Reading a designed interface, one mutation at a time

The target is a Spy/CpxP family protein refolding chaperone from an unclassified Cupriavidus, and the chain shown may be only one domain of it.
Target sequence: MGPDMMGGGMGPGMMGGYGEGHGMGMGAQHWARIPGMNLSDEQRAKINRIADDTRKAHCTTVGAMMDQQARLRDLYGAQKPDEAAIDDTYKTIGKLRSQMYDSTVDAHKRMEAVLTKEQQDVLHRYWR
Starting binder, 63 residues: SKREILEELIKQTIEEAKKKGDPEMLKIAKGYREQVDTSEGMSEEARERIYDSAIFYFIFISA
No binding was measured for this document: the structures, like every effect described, are computed predictions.

The first variant carries E24V in helix 2 of the binder and R49I in helix 3. Its predicted grip on the target is much looser than before, so neither mutation is kept. In the starting design, E24 lies against R55 and C59 of the target and forms a salt bridge with R55, while R49 rests on the target's Y101. The model finds no placement of the variant that it trusts, so the new contacts can't be read. Both mutations remove a charge, and V24 can't form a salt bridge with R55, which may contribute; the pair doesn't show which change matters more.

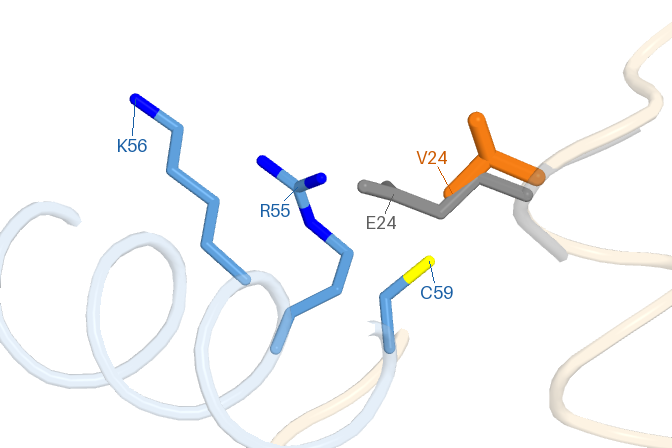
Close-up of E24V laid onto the starting design's pose, with the old side chain in gray, the new one in orange and the target's R55, K56 and C59 in blue. Here and below, any dashes link polar atoms that lie close in one sampled model; only those that persist from model to model count as bonds in the text.

The next variant changes one residue, K20S, in helix 1. With K20S, predicted binding improves, and S20 becomes part of the running best. K20 has no lasting contact with the target, and S20 gains only a faint one with the target's M24. More changes elsewhere: the binder's D22 forms a salt bridge with R55, Y57 reaches T54 and I61 reaches H108. Since S20 itself does so little, the gain may come through these other contacts, though the model doesn't show how the mutation brings them about.

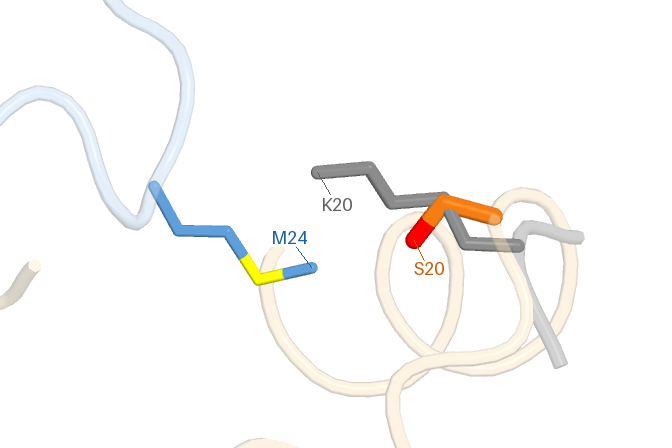
Close-up of K20S beside the target's M24.

Now two helix 3 positions change together, D52W and F60I. Bottom line on D52W with F60I: much poorer predicted binding, so the running best stands. D52 sits against the target's M6, and W52 covers M6 and M10. F60 lies against M14 and W127, and its backbone hydrogen-bonds to W31; I60 keeps all of that and adds side-chain contact with W31. The local contacts therefore don't explain the drop. The pose shifts, however, and the binder loses K27's contact with C59, I59's backbone hydrogen bond to H30 and I61's contact with H108, which may be where the cost lies.

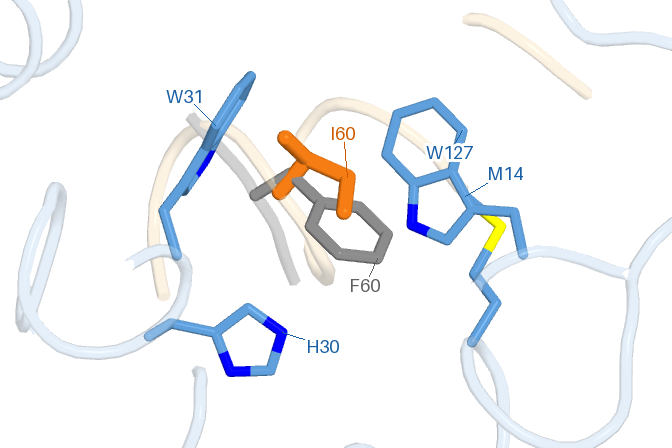
Close-up of F60I, with the target's M14, H30, W31 and W127.

The next variant also changes helix 3, with Y57E and F60W. The predicted effect of Y57E and F60W on binding is strongly detrimental, and both are dropped. In the running best, Y57 lies against T54 and H58 of the target, while F60 has the contacts with M14, W127 and W31 just described. The variant has no pose the model trusts, so its contacts remain unknown. One plausible reason is that E57 puts a charge where an aromatic ring had been, but F60W changes at the same time and could be just as responsible.

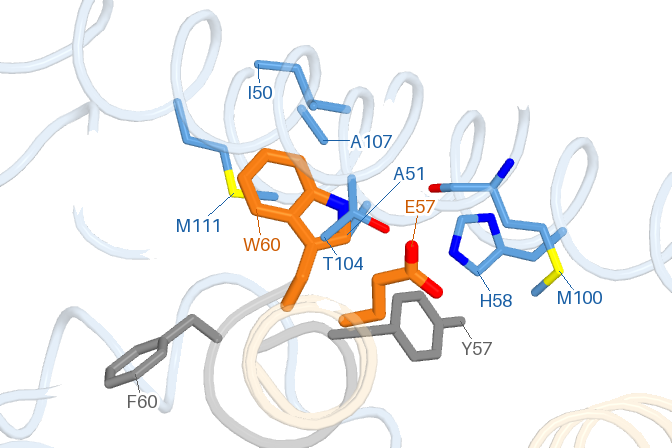
Close-up of Y57E and F60W laid onto the running best's pose, with target residues including H58, M100, T104 and M111.

K27L in helix 2 is then paired with A63P, at the very end of the chain. The K27L, A63P variant's predicted affinity probably rises above the running best, and both mutations are carried forward. L27 meets the same three target residues as K27 did: C59, V62 and M66. P63 keeps contact with R55 but loses A63's contact with A51 and its backbone hydrogen bond to R55. The pose shifts, too: K30 gains M66, Y32 gains a hydrogen bond to T104 and E34 gains a salt bridge with R97, while T13 loses M24, Q35 loses M65 and D22 loses its salt bridge with R55. An uncharged leucine plausibly suits C59, V62 and M66 better than a lysine, but the pair doesn't separate L27 from P63.

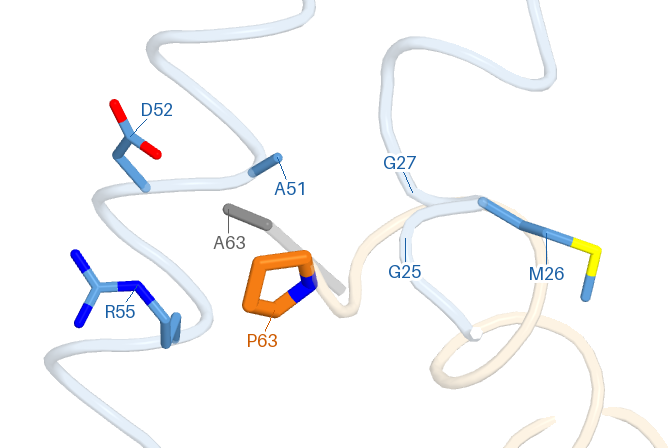
Close-up of A63P, with target residues G25 to G27, A51, D52 and R55.

Next come Q12E in helix 1 and R49K in helix 3. The Q12E, R49K variant's predicted grip on the target is about as tight as before, so the running best is unchanged. Q12 makes light contact with the target's E20 and M24; E12 makes light contact with Y18 instead. K49 rests on Y101 just as R49 did. Swapping one positively charged side chain for another probably changes little here, and the contact at position 12 is slight either way.

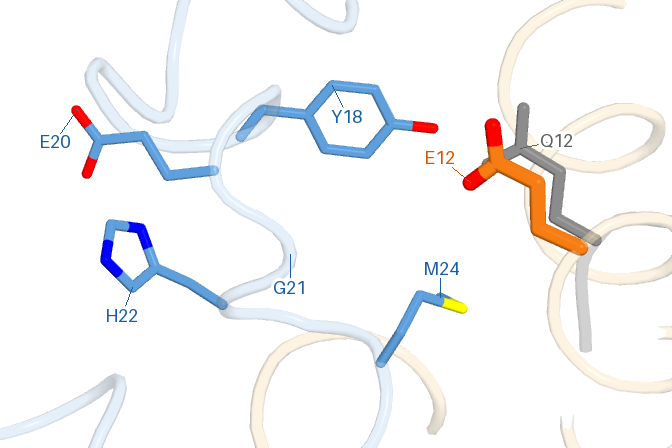
Close-up of Q12E, with the target's Y18, E20, G21, H22 and M24.

F60Q in helix 3 is now joined by S62K in the loop that follows. With F60Q and S62K, predicted binding weakens greatly, and neither is kept. F60 now lies among H30, W31, L123 and W127 of the target, with its backbone hydrogen-bonded to W31. Q60 only grazes H30 and W31, and that hydrogen bond is gone. S62 shares a backbone-to-backbone hydrogen bond with the target's G27, while K62 has no lasting contact. The pose also shifts. A polar glutamine is probably a poor stand-in for phenylalanine among these largely nonpolar side chains, though S62K may share the blame.

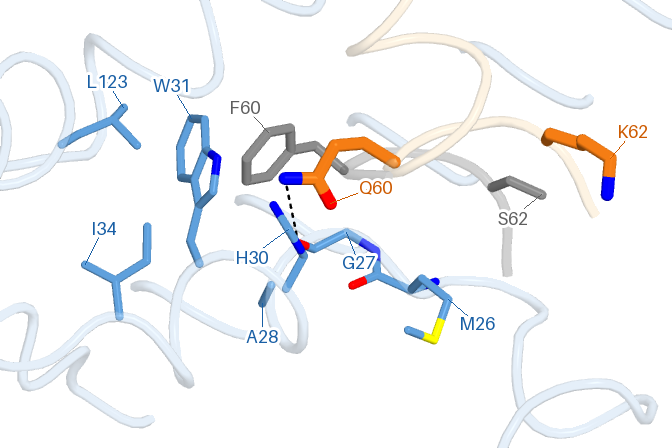
Close-up of F60Q and S62K, with target residues including G27, H30, W31, L123 and W127.

The next variant carries Y32T in helix 2 and R49Y in helix 3. Bottom line on Y32T with R49Y: much poorer predicted binding, and the running best stays. Y32 hydrogen-bonds to H58 and T104 of the target and lies against H58 and M100; R49 rests on Y101. Again no trustworthy pose emerges, so the new contacts can't be read. Threonine is much smaller than tyrosine and has no ring, which may leave this spot poorly filled, but R49Y can't be ruled out as a cause.

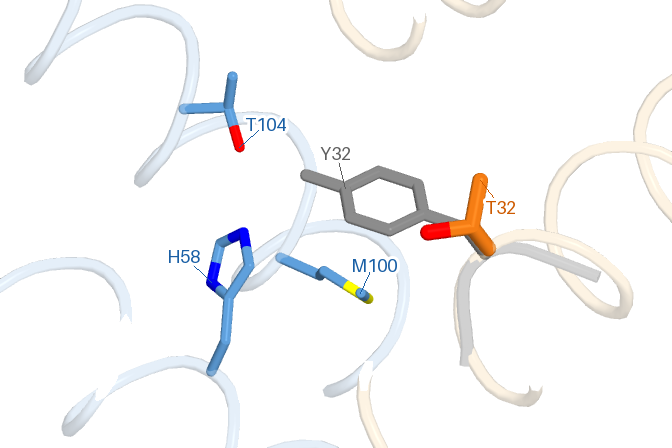
Close-up of Y32T laid onto the running best's pose, with the target's H58, M100 and T104.

Position 32 changes again, to tryptophan, in a variant carrying K19R in helix 1 and Y32W. The predicted effect of K19R and Y32W on binding is detrimental, so both are set aside. Residue 19 has no lasting contact with the target as either lysine or arginine. W32 lies against H58, M100 and T104, so the aromatic contact survives, but both of Y32's hydrogen bonds are lost. That loss is the likeliest reason, although K19R came along with it.

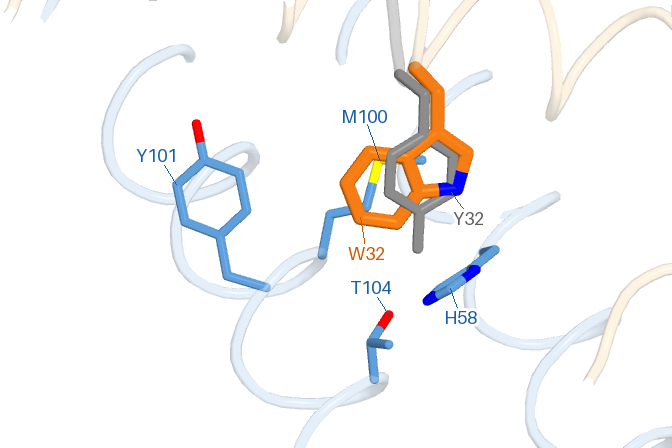
Close-up of Y32W, with the target's H58, M100, Y101 and T104.

E16A in helix 1 is next, alongside Y57E in helix 3. The E16A, Y57E variant's predicted affinity probably sinks well below the running best, which remains in place. E16 has no lasting contact, and A16 only skims the target's M24. E57 stays against H58 and even gains a hydrogen bond to it. But the pose shifts: I28 loses H58, K30 loses M66 and Y32 loses its hydrogen bond to H58, while Q35 picks up M65. The new bond at E57 may not make up for what is lost around it, though the pair leaves each mutation's share open.

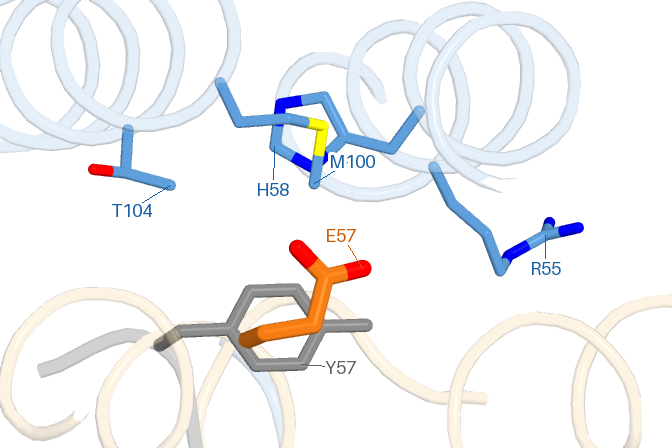
Close-up of Y57E, with the target's R55, H58, M100 and T104.

The next variant combines Q35L in helix 2 with R49K in helix 3. Its predicted grip on the target is tighter than before, and both mutations join the running best. Q35 lies against R97 of the target and hydrogen-bonds to its backbone; L35 keeps the contact but gives up the bond. K49 again rests on Y101, and E24 regains contact with R55. R49K made no clear difference when paired with Q12E, so Q35L is the likelier source of the gain, perhaps because a nonpolar side chain suits this spot, but no variant tests it alone.

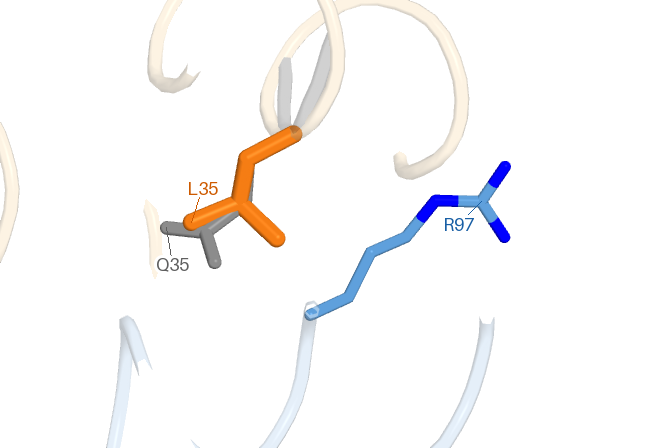
Close-up of Q35L beside the target's R97, with the earlier binder laid onto the new pose.

E24D, in helix 2, comes by itself. With E24D, predicted binding holds steady, and the running best keeps E24. E24 touches R55 and C59 and forms a salt bridge with R55; D24 touches only C59. Elsewhere, L9 gains contact with the target's Y18. Aspartate has the same charge on a shorter side chain, which may be why the salt bridge is lost. The steady result suggests that this salt bridge isn't decisive on its own.

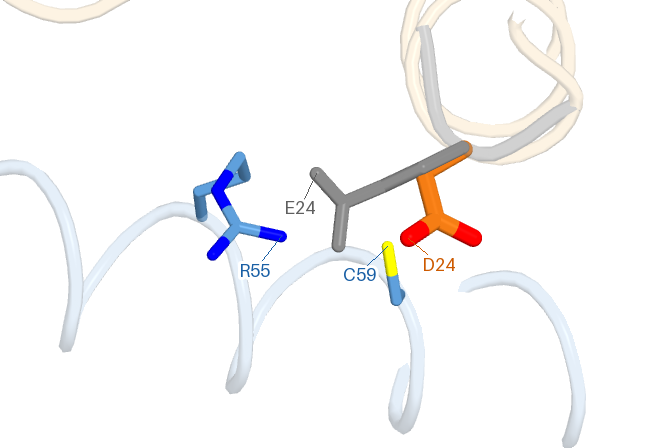
Close-up of E24D beside the target's R55 and C59, with the earlier binder laid onto the new pose.

Position 24 changes again, to arginine, in a variant carrying E24R and Y57W, in helices 2 and 3. Bottom line on E24R with Y57W: much poorer predicted binding, and neither is carried forward. R24 keeps C59 but loses R55, while W57 touches T54, R55 and H58 where Y57 touched H58 alone. Elsewhere, L27 loses C59, I28 loses R55 and E34 loses M65. R24 has the same charge as the target's R55, so repulsion may contribute, but the larger W57 could also be at fault.

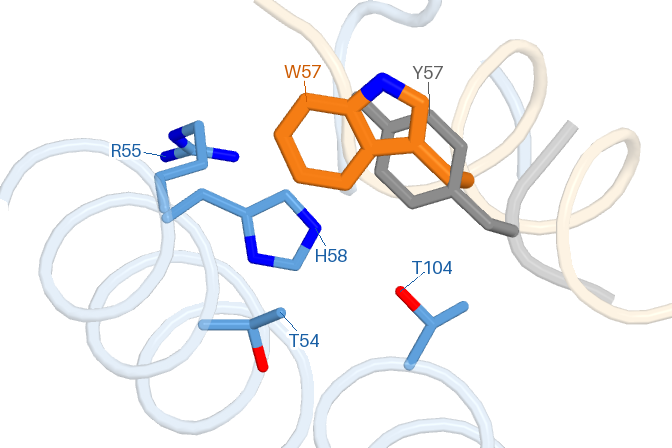
Close-up of Y57W, with the target's T54, R55, H58 and T104.

L27Y, in helix 2, is another single mutation. The predicted effect of L27Y on binding is detrimental, so L27 stays. Y27 touches everything L27 did, C59, V62 and M66, and adds G63. Meanwhile E34 trades its salt bridge with R97 for contact with Q69, T38 loses R97, L35 gains M100 and Y57 gains R55. Extra contact at position 27 clearly doesn't guarantee a better prediction; the bulkier, more polar tyrosine may disturb its surroundings.

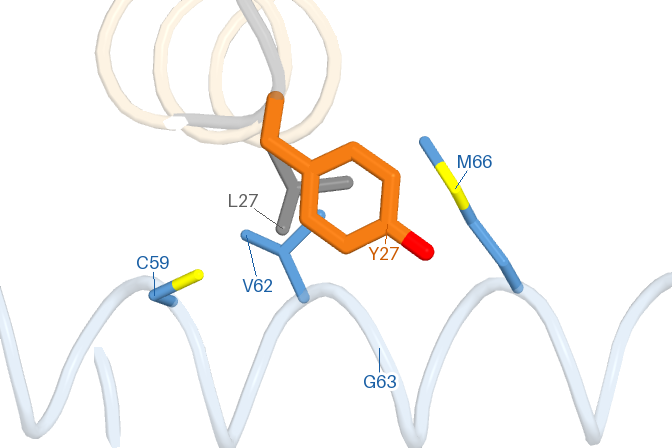
Close-up of L27Y, with the target's C59, V62, G63 and M66 and the earlier binder laid onto the new pose.

E34M in helix 2 is then paired with M42L in a loop. The E34M, M42L variant's predicted affinity probably rises above the running best, and both mutations are kept. E34 touches M65 and forms a salt bridge with R97. M34 gives up that salt bridge but touches M65, Q69 and I93. L42 makes a faint contact with R97 where M42 had none that lasted. L35 also gains M100, and T38 gains I93 and a backbone hydrogen bond to R97, while E24 loses R55 and both L27 and K30 lose M66. An uncharged methionine plausibly suits M65 and I93 better than a glutamate, though M42L isn't tested separately.

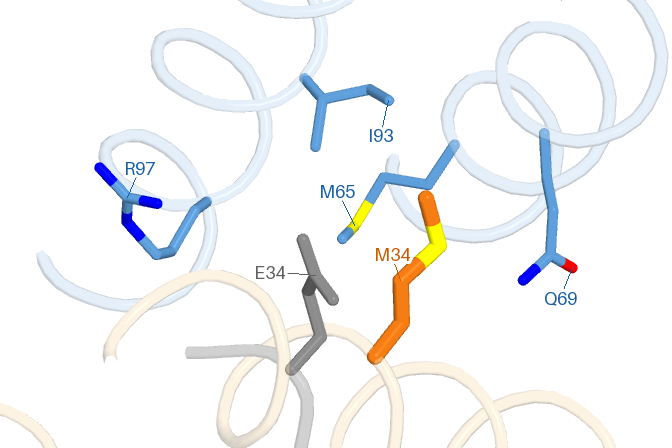
Close-up of E34M, with the target's M65, Q69, I93 and R97.

Next come G31V in helix 2 and F56L in helix 3. The G31V, F56L variant's predicted grip on the target is much looser than before, and the running best stands. G31 lightly touches V62, M65, M66 and M100 of the target, whereas V31 settles on V62. F56 lies against H108, M111 and W127; L56 keeps H108, loses the other two and gains L123. The pose shifts, and M34 and T38 both lose I93. The added bulk at 31 and the lost ring at 56 are both plausible causes, and nothing here separates them.

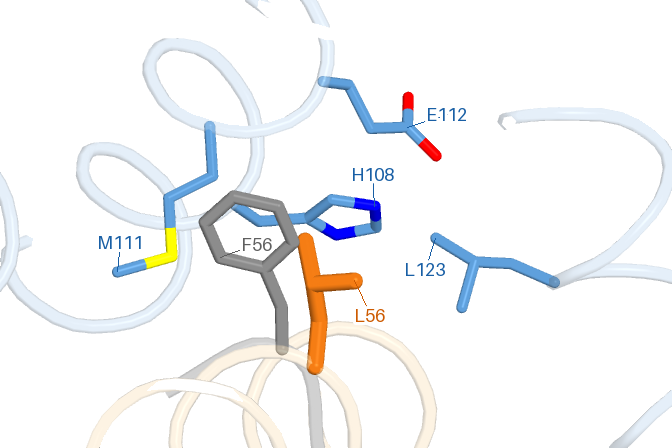
Close-up of F56L, with the target's H108, M111, E112 and L123 and the earlier binder laid onto the new pose.

L27E in helix 2 is now tried with I55A in helix 3. With L27E and I55A, predicted binding weakens greatly, so both are dropped. E27 touches V62 and M66 and hydrogen-bonds to the backbone of G63, but it loses C59. A55 still touches W127, as I55 did. The pose shifts, and M34 and T38 again lose I93. A negative charge among these mostly nonpolar target side chains is probably unfavorable, though the smaller A55 may also contribute.

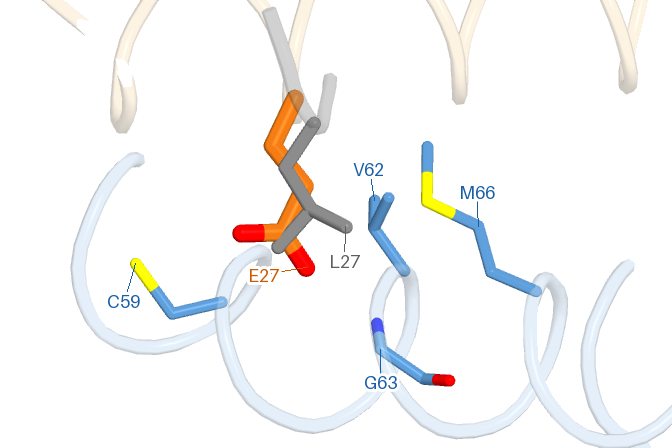
Close-up of L27E, with the target's C59, V62, G63 and M66.

Y32F, in helix 2, removes only a hydroxyl group. Bottom line on Y32F: poorer predicted binding, and Y32 is retained. F32 still lies against H58 and M100, but the hydrogen bonds to H58 and T104 are gone. I28 also loses R55 and H58, and M34 loses I93, while E24 regains R55 and both L27 and K30 regain M66. With the ring still in place, the missing hydroxyl is the likeliest reason.

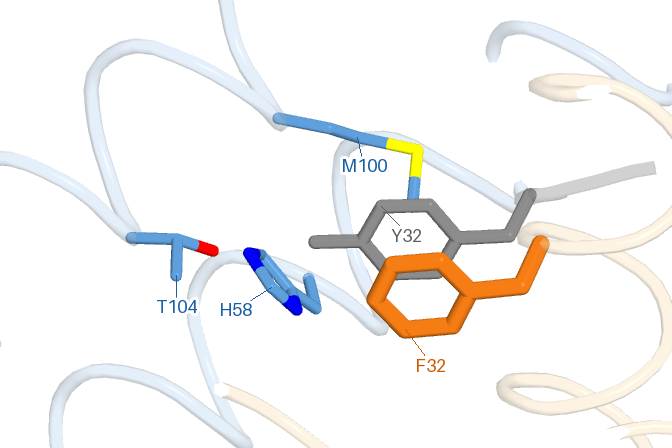
Close-up of Y32F, with the target's H58, M100 and T104.

T13M, in helix 1, is also made alone. The predicted effect of T13M on binding is neutral, and the running best keeps T13. T13 only grazes the target's M24, and M13 has no lasting contact at all. Small gains appear elsewhere, I5 with M10, M34 with M66 and Y57 with T54, but they don't move the prediction. With so little contact to begin with, this position probably has little influence.

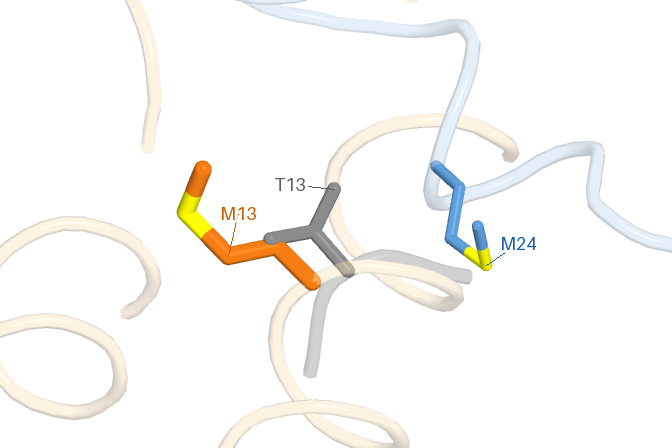
Close-up of T13M beside the target's M24.

The overall best is therefore the variant that introduced E34M and M42L, which also carries K20S, K27L, A63P, Q35L and R49K. It is predicted to bind far better than the starting design.
Best design: SKREILEELIKQTIEEAKKSGDPEMLLIAKGYRMLVDTSEGLSEEAREKIYDSAIFYFIFISP

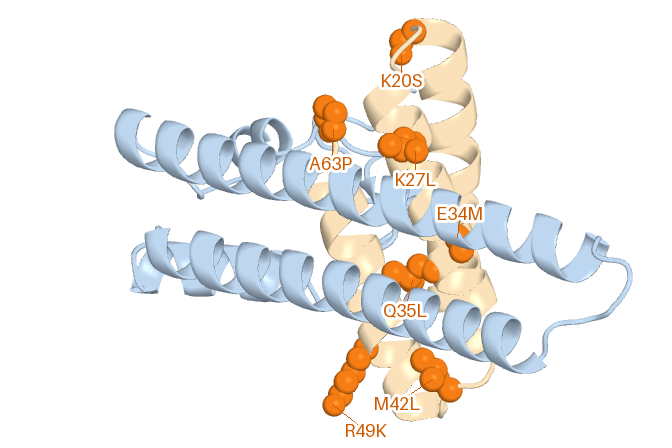
The whole complex, with the target in pale blue, the binder in pale orange and the side chains that differ from the start as orange spheres.

What does this target want from a binder? The predictions favor a helix 2 that is largely nonpolar where it faces the target. At position 27, beside C59, V62 and M66, leucine is favored; tyrosine does worse alone, and glutamate does much worse alongside I55A. Position 34, near M65, Q69 and I93, and position 35, near R97 and M100, appear to suit methionine and leucine, although both arrived with other mutations. Position 32 is the clearest lesson: it wants tyrosine, with both its ring and its hydroxyl, because phenylalanine and tryptophan keep the ring contact but lose the hydrogen bonds to H58 and T104, and both are predicted to be worse.

In helix 3, the predictions favor keeping F56, Y57 and F60, which sit near H108, M111 and W127, near R55 and H58, and near H30, W31, L123 and W127. Every variant that changes one of them is predicted to be much worse, but each also changes something else, so this is a strong hint and not proof. Position 49, on Y101, accepts arginine or lysine. At position 24, near R55, a negative charge is a sensible choice, though the salt bridge itself seems dispensable.

The things to avoid are charge at position 27, loss of the hydroxyl at 32 and, more tentatively, bulk at 31 or positive charge at 24. Helix 1 positions 12 and 13 touch the target only lightly, and changes there alter little, although K20S shows that a residue with almost no contact of its own can still matter. Nor is adding contacts a goal in itself: L27Y gains one at its own position and is still predicted to bind less well.